# Designing a minibinder for an Ohtaekwangia response regulator receiver domain

The target is a response regulator receiver domain-containing protein from Ohtaekwangia.

Target sequence: MVAHSHTVLLVDDEPVFNFITESLLKRVNLVKEVYSVFNGREAMKLLQESFQGLHNIPSHIFLDLNMPIMNGFSFLEEFSKLPRDQKEDIKIIVVSSSENPSDIAKVKSYGVEDYISKPLSPDTLKEILQ

Starting binder: SDAEEEKLLEKMFKRITSPEKLLKAFNEVRRVLARQGYFDLAKRIERLIKELAKNNKFDEKYVYELVKIIIEFIRELENQ

In silico complex, binder last:
Amino acid sequence: MVAHSHTVLLVDDEPVFNFITESLLKRVNLVKEVYSVFNGREAMKLLQESFQGLHNIPSHIFLDLNMPIMNGFSFLEEFSKLPRDQKEDIKIIVVSSSENPSDIAKVKSYGVEDYISKPLSPDTLKEILQ
Amino acid sequence: SDAEEEKLLEKMFKRITSPEKLLKAFNEVRRVLARQGYFDLAKRIERLIKELAKNNKFDEKYVYELVKIIIEFIRELENQ
């Protein structure tokens, strides 16, 4: 059986969203492992640990913008500073309730092309993870 | 499955321990449901919010009802 190949990191301060999204990810049967954290600082720590071999390196990061401690824009700024060979195989998907064009433009200025409204659907997840 | 529902219940009971956290969780789910056009499910949450406001006490029944609504929503998404 192919294809529980992806490791996914969910970064969102809303516990209900993380639970719903994790459940949907398991149902699309494309994901080997799901990590969930509640802010950008925890996300960056998990990434750094993964680069050290302590976890699987996420292939996809689903990133909320509005979080305490370290918000999504601050995470994108810190992610941009990572060496290219560490980050080039990691796809960031911004998942937000905001439809504000300036938020969308700012996300795209970091080179992130995927900006998706909450909630995620199984079809959207399949499209992203293929 | 019943196992997935039981896991979700356990996670929710651990995190939702007060009327304030319960109200926050209700509003998170209601907002998602309304944005996706699941208005009947959103109305079920609205009724739970009104009951919580009237009773002003945490009751485990609210967590069970919230989980039922979340599971029903996920099943509806899969049928899309």

All structures here are computed, and designs are judged by predicted interface scores rather than by measured affinities.

## The surface around target P119 and R27

What happens when the starting binder takes R35H and E78L?

Computed binding stays about level, and neither mutation is kept. In the binder's helix 2, R35 grazes target S117 and K118, and histidine sits just as lightly against K118 and P119. In helix 4, E78 rests on target R27, while leucine also reaches L24 and P122. That extra nonpolar contact brings no net gain in this pairing.

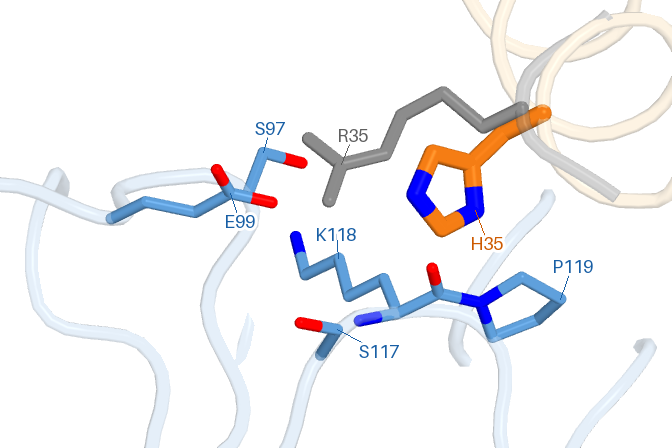
R35H near target S117, K118 and P119, with the old side chain gray, the new one orange and target residues blue. In every panel, a dashed line is a polar contact in that particular model; the text counts only contacts that most of the models share.

How does the starting binder fare with L8N, L77T and E78L?

It is inferior by the score, and the model cannot place it reliably. Originally, L8 in the binder's helix 1 lies against target F19, and L77 in helix 4 against target L24. Making both smaller and more polar may remove more hydrophobic contact than L78 can supply.

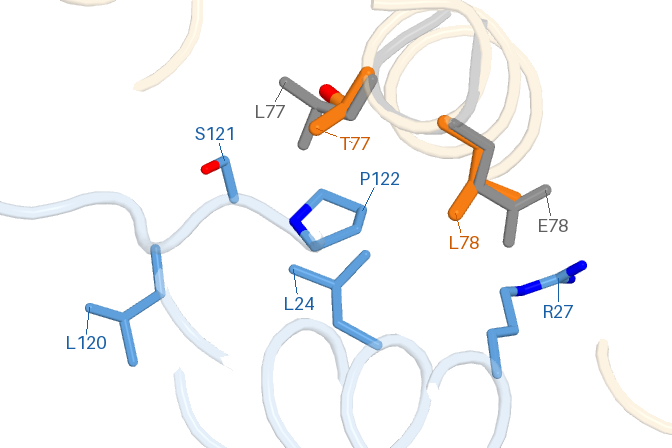
L77T and E78L, laid onto the earlier design's pose, near target L24, R27 and P122.

What comes of pairing V32I with E78M?

Computed binding goes up sharply, and this becomes the best design so far. Binder position 32 trades contact with target P119 for a light touch on I20. M78 keeps target R27 and adds L24 and P122, a largely nonpolar patch that plausibly suits methionine better than glutamate. The binder also shifts: its D2 forms a salt bridge with target R27 and its E5 meets F19 and hydrogen-bonds to S23, while its M12 and R15 leave target V16 and F38. Leucine reached the same patch without a gain, so those contacts alone do not explain the improvement.

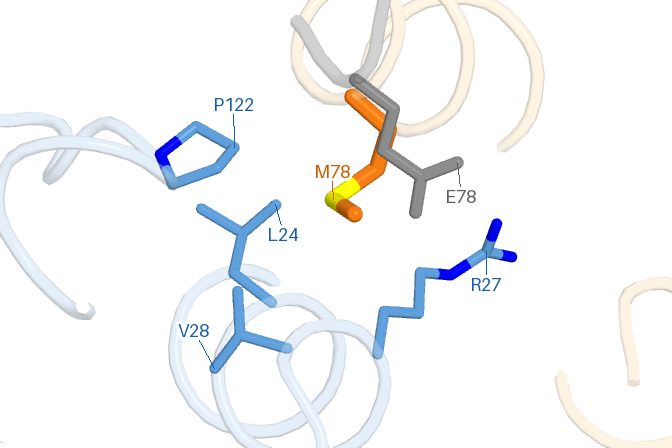
E78M among target L24, R27, V28 and P122.

What do R35K and Q36M do in helix 2?

The result is inferior by the score to the best design so far. Binder R35 lies against target S97, whereas lysine moves to P119, which position 36 touches as either glutamine or methionine. Losing the S97 contact may matter, though the two mutations cannot be separated.

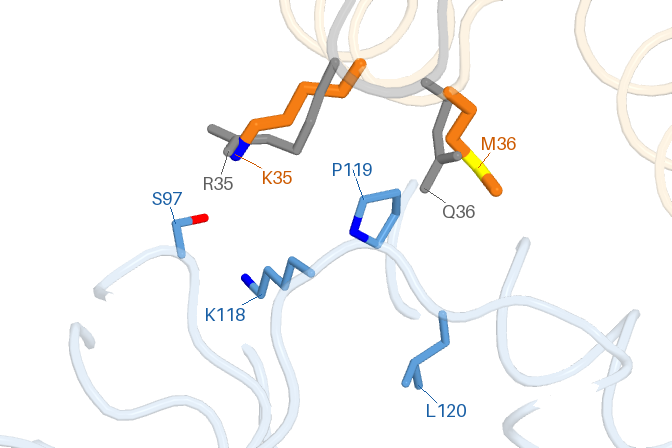
R35K and Q36M beside target S97, K118 and P119.

## Target E14 and the helix carrying F19 and S23

How do E28N and L77E work together?

Computed binding goes down steeply, leaving no dependable placement. Binder E28, in helix 2, sits near the like charge of target E14, but it also hydrogen-bonds to the backbone of V16 and F17. Binder L77 covers target L24. Disturbing a polar anchor and a hydrophobic contact together may be too much for this arrangement.

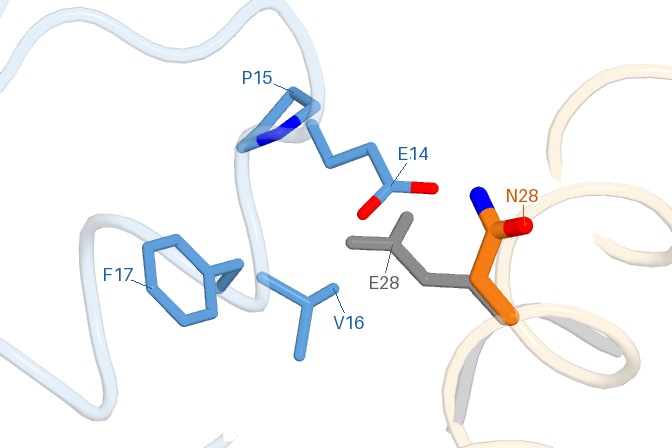
E28N, laid onto the earlier design's pose, near target E14, V16 and F17.

What follows from L8M and M78Q?

This design is far inferior by the score. Binder M8 still meets target F19, but Q78 keeps only R27, giving up L24 and P122. The binder moves, losing the contacts of its D2 and E5 while gaining others, including a salt bridge from K11 to target E22. A polar amide is probably a poor substitute for methionine on this patch.

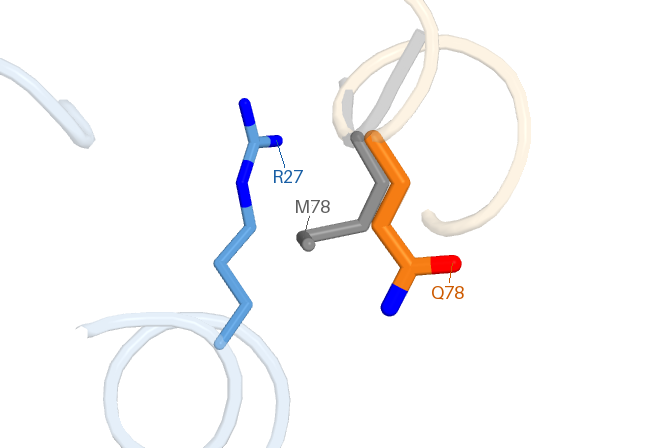
M78Q beside target R27, with the old binder laid onto the new pose.

Where do E28D and I74P lead?

They send computed binding far down, and the model finds no convincing complex. Binder I74, in helix 4, touches target F19, I20, S23 and R27. Proline lacks a backbone amide hydrogen and probably distorts that helix. Aspartate at 28 keeps the charge that opposes target E14, with less reach for the backbone hydrogen bonds.

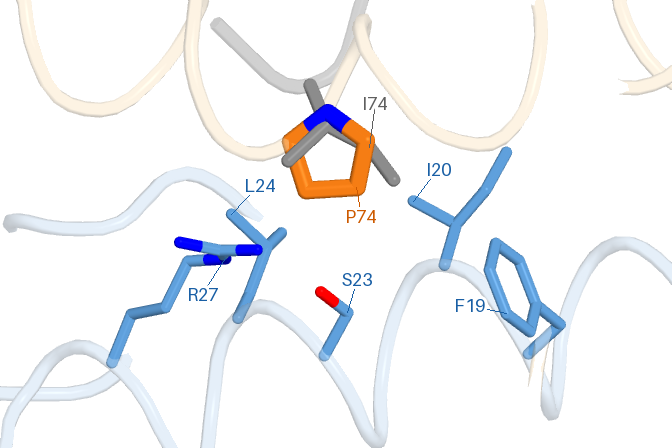
I74P facing target F19, I20, S23 and R27.

What about E28N with V29L and L77K?

By the score, the trio is markedly inferior. Binder N28 hydrogen-bonds to target E14 but lacks glutamate's backbone bonds, and L29 meets V16 as valine did. K77 leaves target L24 for S121 and P122. The binder slides, and its D2 and E5 lose their partners. New contacts from its K11, M12 and R15 apparently do not compensate.

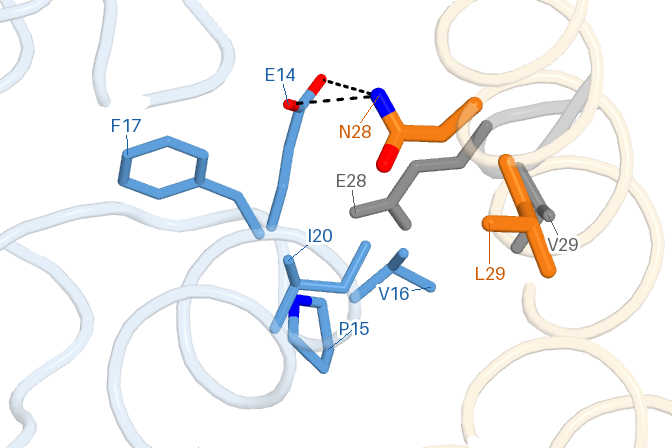
E28N and V29L near target E14, V16 and F17.

How does the interface respond to E28K, F73E and I74Y?

Computed binding goes down heavily. The binder docks differently, with neither K28 nor Y74 holding a consistent contact. Binder F73 had rested on target I20, whereas E73 hydrogen-bonds to S23 and forms a salt bridge with K26. Charge and added bulk on the nonpolar face of helix 4 may force the rearrangement.

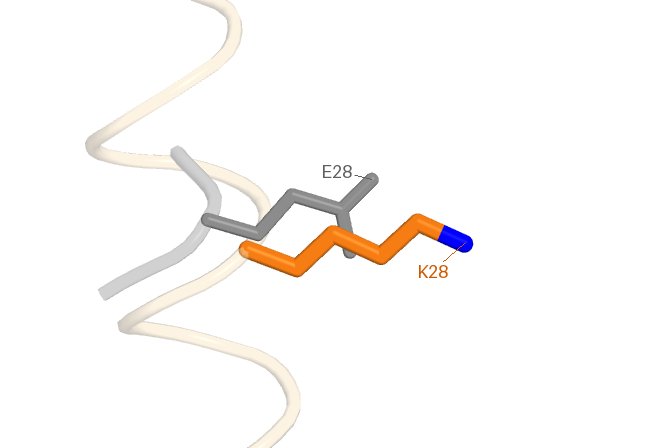
E28K, with the old binder laid onto the new pose and no target residue close enough to be drawn.

What is the effect of I32F plus I74T?

The design is much inferior by the score, with its position on the target unresolved. Binder I32 only brushes target I20, but a rigid phenyl ring may still not fit there. Threonine at 74 keeps isoleucine's branching while bringing a hydroxyl toward target F19 and I20. Either could be responsible.

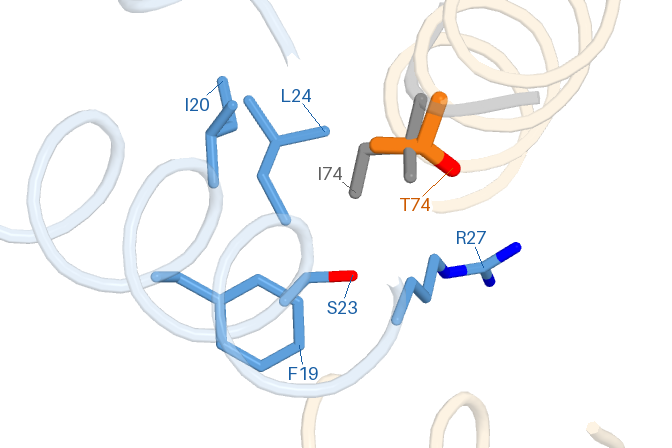
I74T, laid onto the earlier design's pose, near target F19, I20, S23 and R27.

What happens with E28N, I74V and R75D?

Computed binding goes up, and all three are carried forward. Binder N28 hydrogen-bonds to target E14 and touches F17, replacing a like-charge pairing. V74 leaves target F19 and I20 to sit against S23, L24 and R27. Binder R75 had no lasting partner, but D75 forms a salt bridge with target R27.

As the binder resettles, its E4 pairs with target R27, its K11 with E22 and its R15 with P15, while the D2 and E5 contacts lapse. Better charge matching is a plausible reason for the gain. E28N also appeared in two large losses, so its value seems to depend on the accompanying mutations.

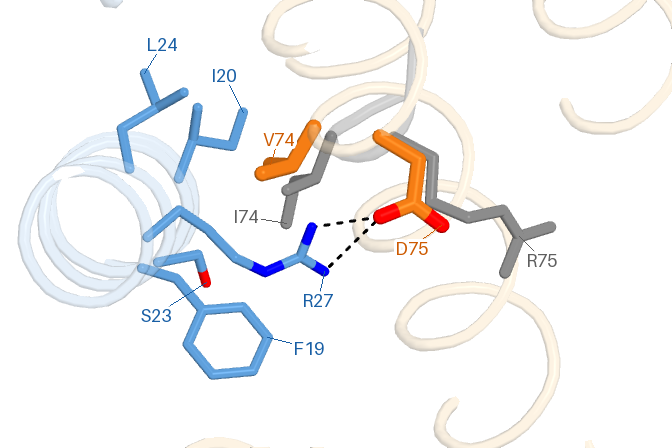
I74V and R75D beside target S23, L24 and R27.

## The region around target P15, V16 and F17

How do L8E, R15Q and I32Y change things?

Against the best design so far, this one is far inferior by the score. Binder E8 still meets target F19, but Q15 loses the contacts arginine made with P15 and F38. Binder I32 now spans target F17 and P119, and tyrosine keeps only F17. The binder shifts, exchanging the E4 and K11 salt bridges for D2 and E5 contacts and drawing V74 off target L24. The lost packing probably contributes.

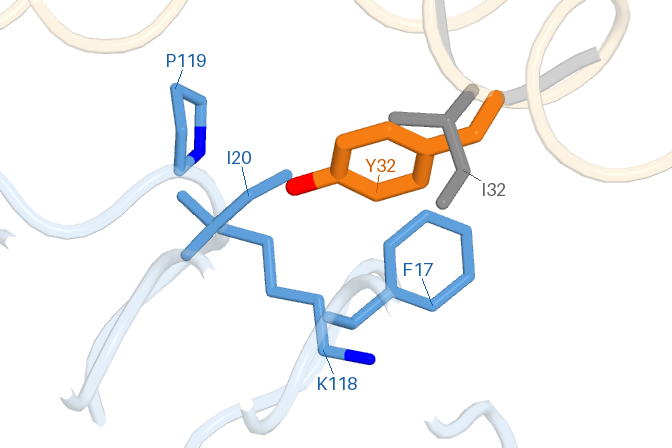
I32Y near target F17 and P119, with the old binder laid onto the new pose.

What results from N28K, R35Q and I70W?

Computed binding goes down a long way, and no trustworthy complex emerges. Binder I70 fits against target F19 and I20, where tryptophan may be too large. Lysine at 28 could in principle attract target E14, but it replaces an established hydrogen bond. Binder R35 only skims target S97, making it a less obvious cause.

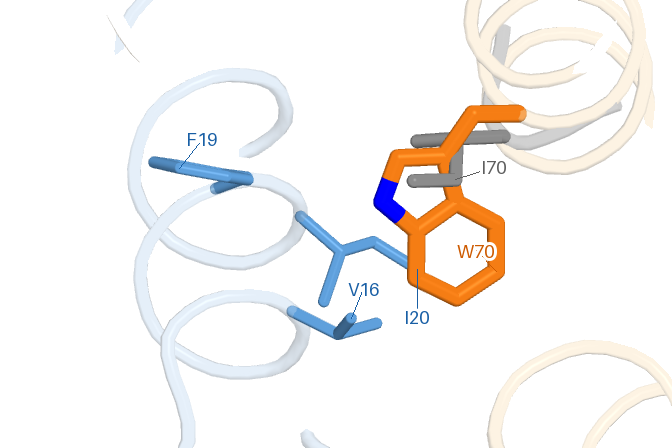
I70W facing target V16, F19 and I20.

What do E4D and L8Y do in helix 1?

The score is essentially unchanged, and the best design so far stands. The shorter binder D4 loses the salt bridge to target R27, while Y8 keeps F19 and adds E22. The effects may cancel, or both may be small.

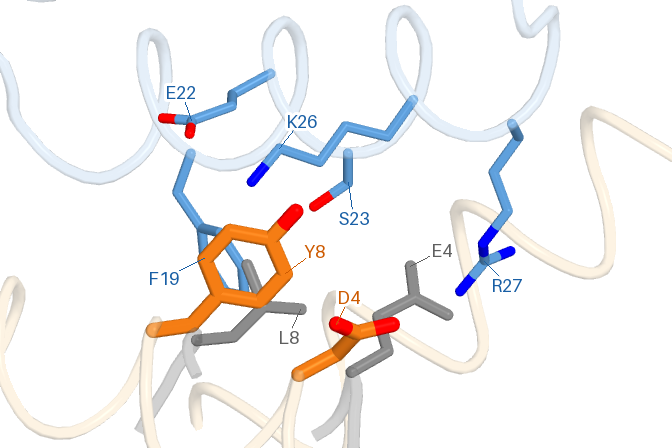
L8Y and E4D near target F19, E22 and R27.

How does the binder fare with I16S and V29A?

It comes out inferior by the score. Binder I16, in a loop, lightly touches target V16, and serine loses that contact. A29 still meets V16, with a smaller side chain. Binder I32 and V74 gain target I20 and I71 gains F19, but R15 leaves P15. Thinner nonpolar cover over V16 is a likely cost.

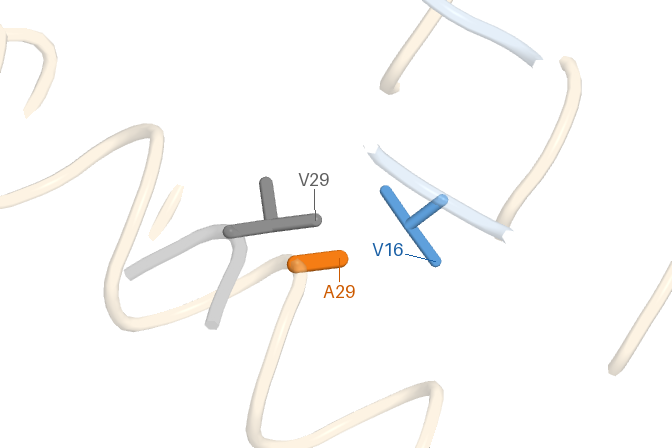
V29A beside target V16.

## The edges near target E22, F38 and P122

What comes of combining L8S with L77E?

Computed binding goes up, making this the best design so far. Binder S8 keeps contact with target F19 and adds a hydrogen bond to E22. E77 retains target P122 but gives up L24. Binder K11 leaves target E22 to hydrogen-bond with S36, including its backbone, M12 gains P15, and E4 loses R27.

The new hydrogen bonds from helix 1 may explain the gain, though neither mutation is tested alone. L77E was part of a large loss earlier, so it too seems to depend on context.

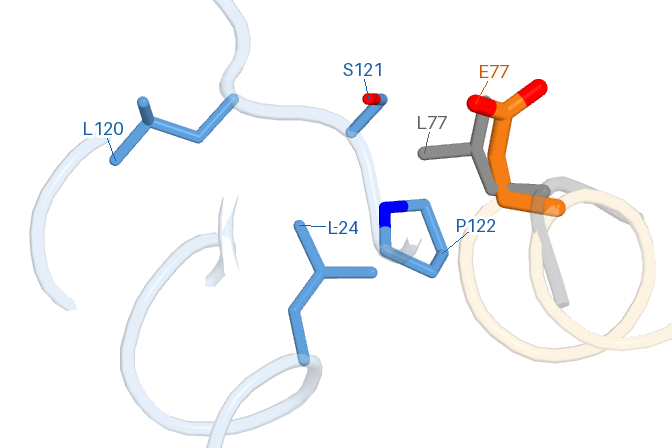
L77E near target L24, S121 and P122.

What happens when those positions change again, to S8M and E77A?

This version is inferior by the score. Binder M8 only grazes target F19 and S23, without serine's hydrogen bond to E22, while A77 still touches P122. Binder K11 loses target S36 and M12 loses P15. This supports the idea that a small hydroxyl side chain at 8 helps seat helix 1.

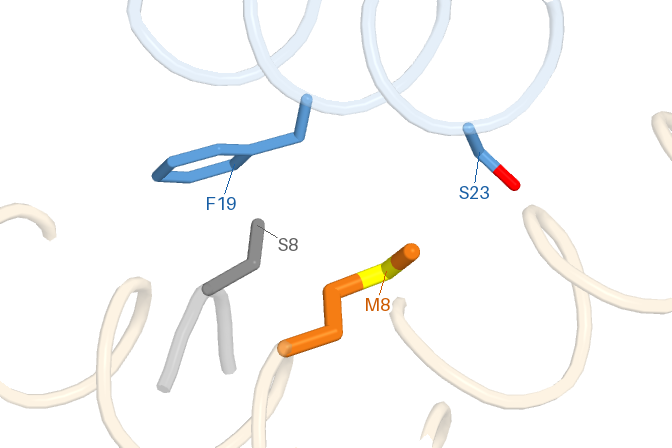
S8M near target F19 and S23, with the old binder laid onto the new pose.

Where do E5M, L66M and F73L take the design?

Computed binding goes down drastically, and the binder's placement becomes uncertain. In the best design so far, E5 touches target F19, hydrogen-bonds to S23 and forms salt bridges with K26 and R27. Methionine cannot replace those polar interactions, making it the likeliest cause. Binder L66 and F73 make only light target contacts, although they may support the binder's own fold.

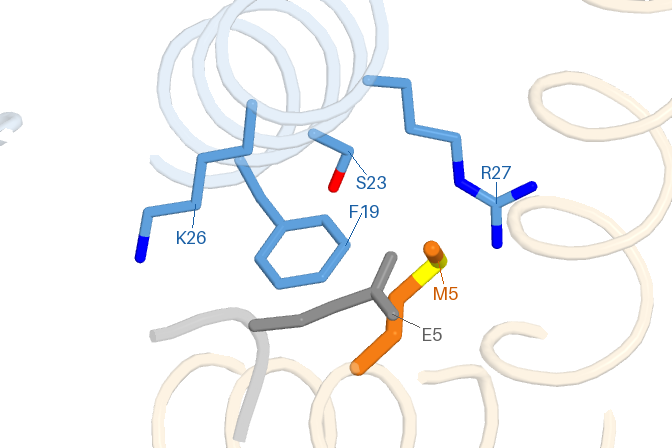
E5M among target F19, S23, K26 and R27.

What is the outcome of R15W with L66F?

The pair is inferior by the score and is not kept. Binder W15 touches target P15 and F38 as arginine does, and F66 presses more closely on V16 than leucine. However, the hydrogen bonds from binder S8 to target E22 and from K11 to S36 disappear. The bulky rings may nudge helix 1 out of position.

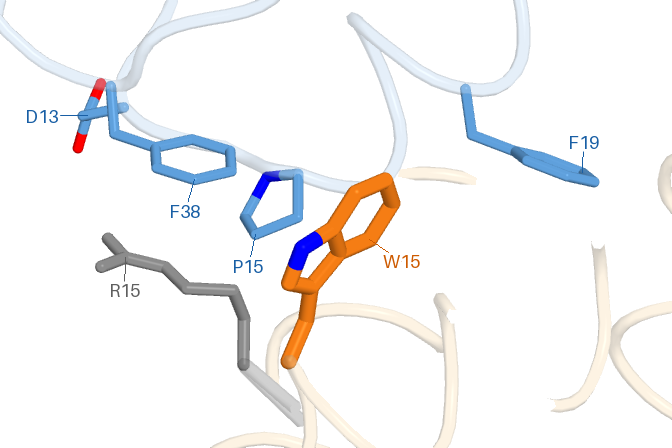
R15W near target P15, F19 and F38.

## What this target wants from a binder

The best design overall carries L8S, E28N, V32I, I74V, R75D, L77E and M78M's methionine from E78M. It is far superior to the start by the score, and its interface is predicted with confidence.

Final binder: SDAEEEKSLEKMFKRITSPEKLLKAFNNVRRILARQGYFDLAKRIERLIKELAKNNKFDEKYVYELVKIIIEFVDEEMNQ

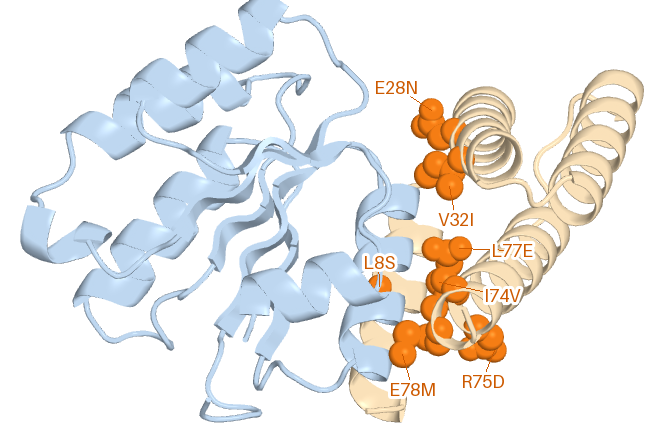
The final complex, with the target pale blue, the binder pale orange and side chains that differ from the start as orange spheres.

The predictions favor moderately sized nonpolar side chains at the center. Binder M12 and V29 cover target V16, I32 meets F17 and P119, and V67, I70 and I71 gather around F19. V74 lies against target L24, while M78 reaches R27, V28 and P122.

Around this center, they favor matched polar groups. Acidic binder residues at 2, 5 and 75 pair with target K26 and R27, while K24 and neutral N28 engage E14. In helix 1, S8 hydrogen-bonds to target E22, K11 bonds to S36, and R15 rests on P15 and F38.

The predictions disfavor designs with aromatic rings at binder positions 32 or 70, with proline, threonine or tyrosine at 74, or with glutamine at 78. They also disfavor removing the acid at 5 or trimming the side chains over target V16. Because these mutations all came in groups, the lessons apply most securely to combinations, and a mutation's worth can change as the binder shifts.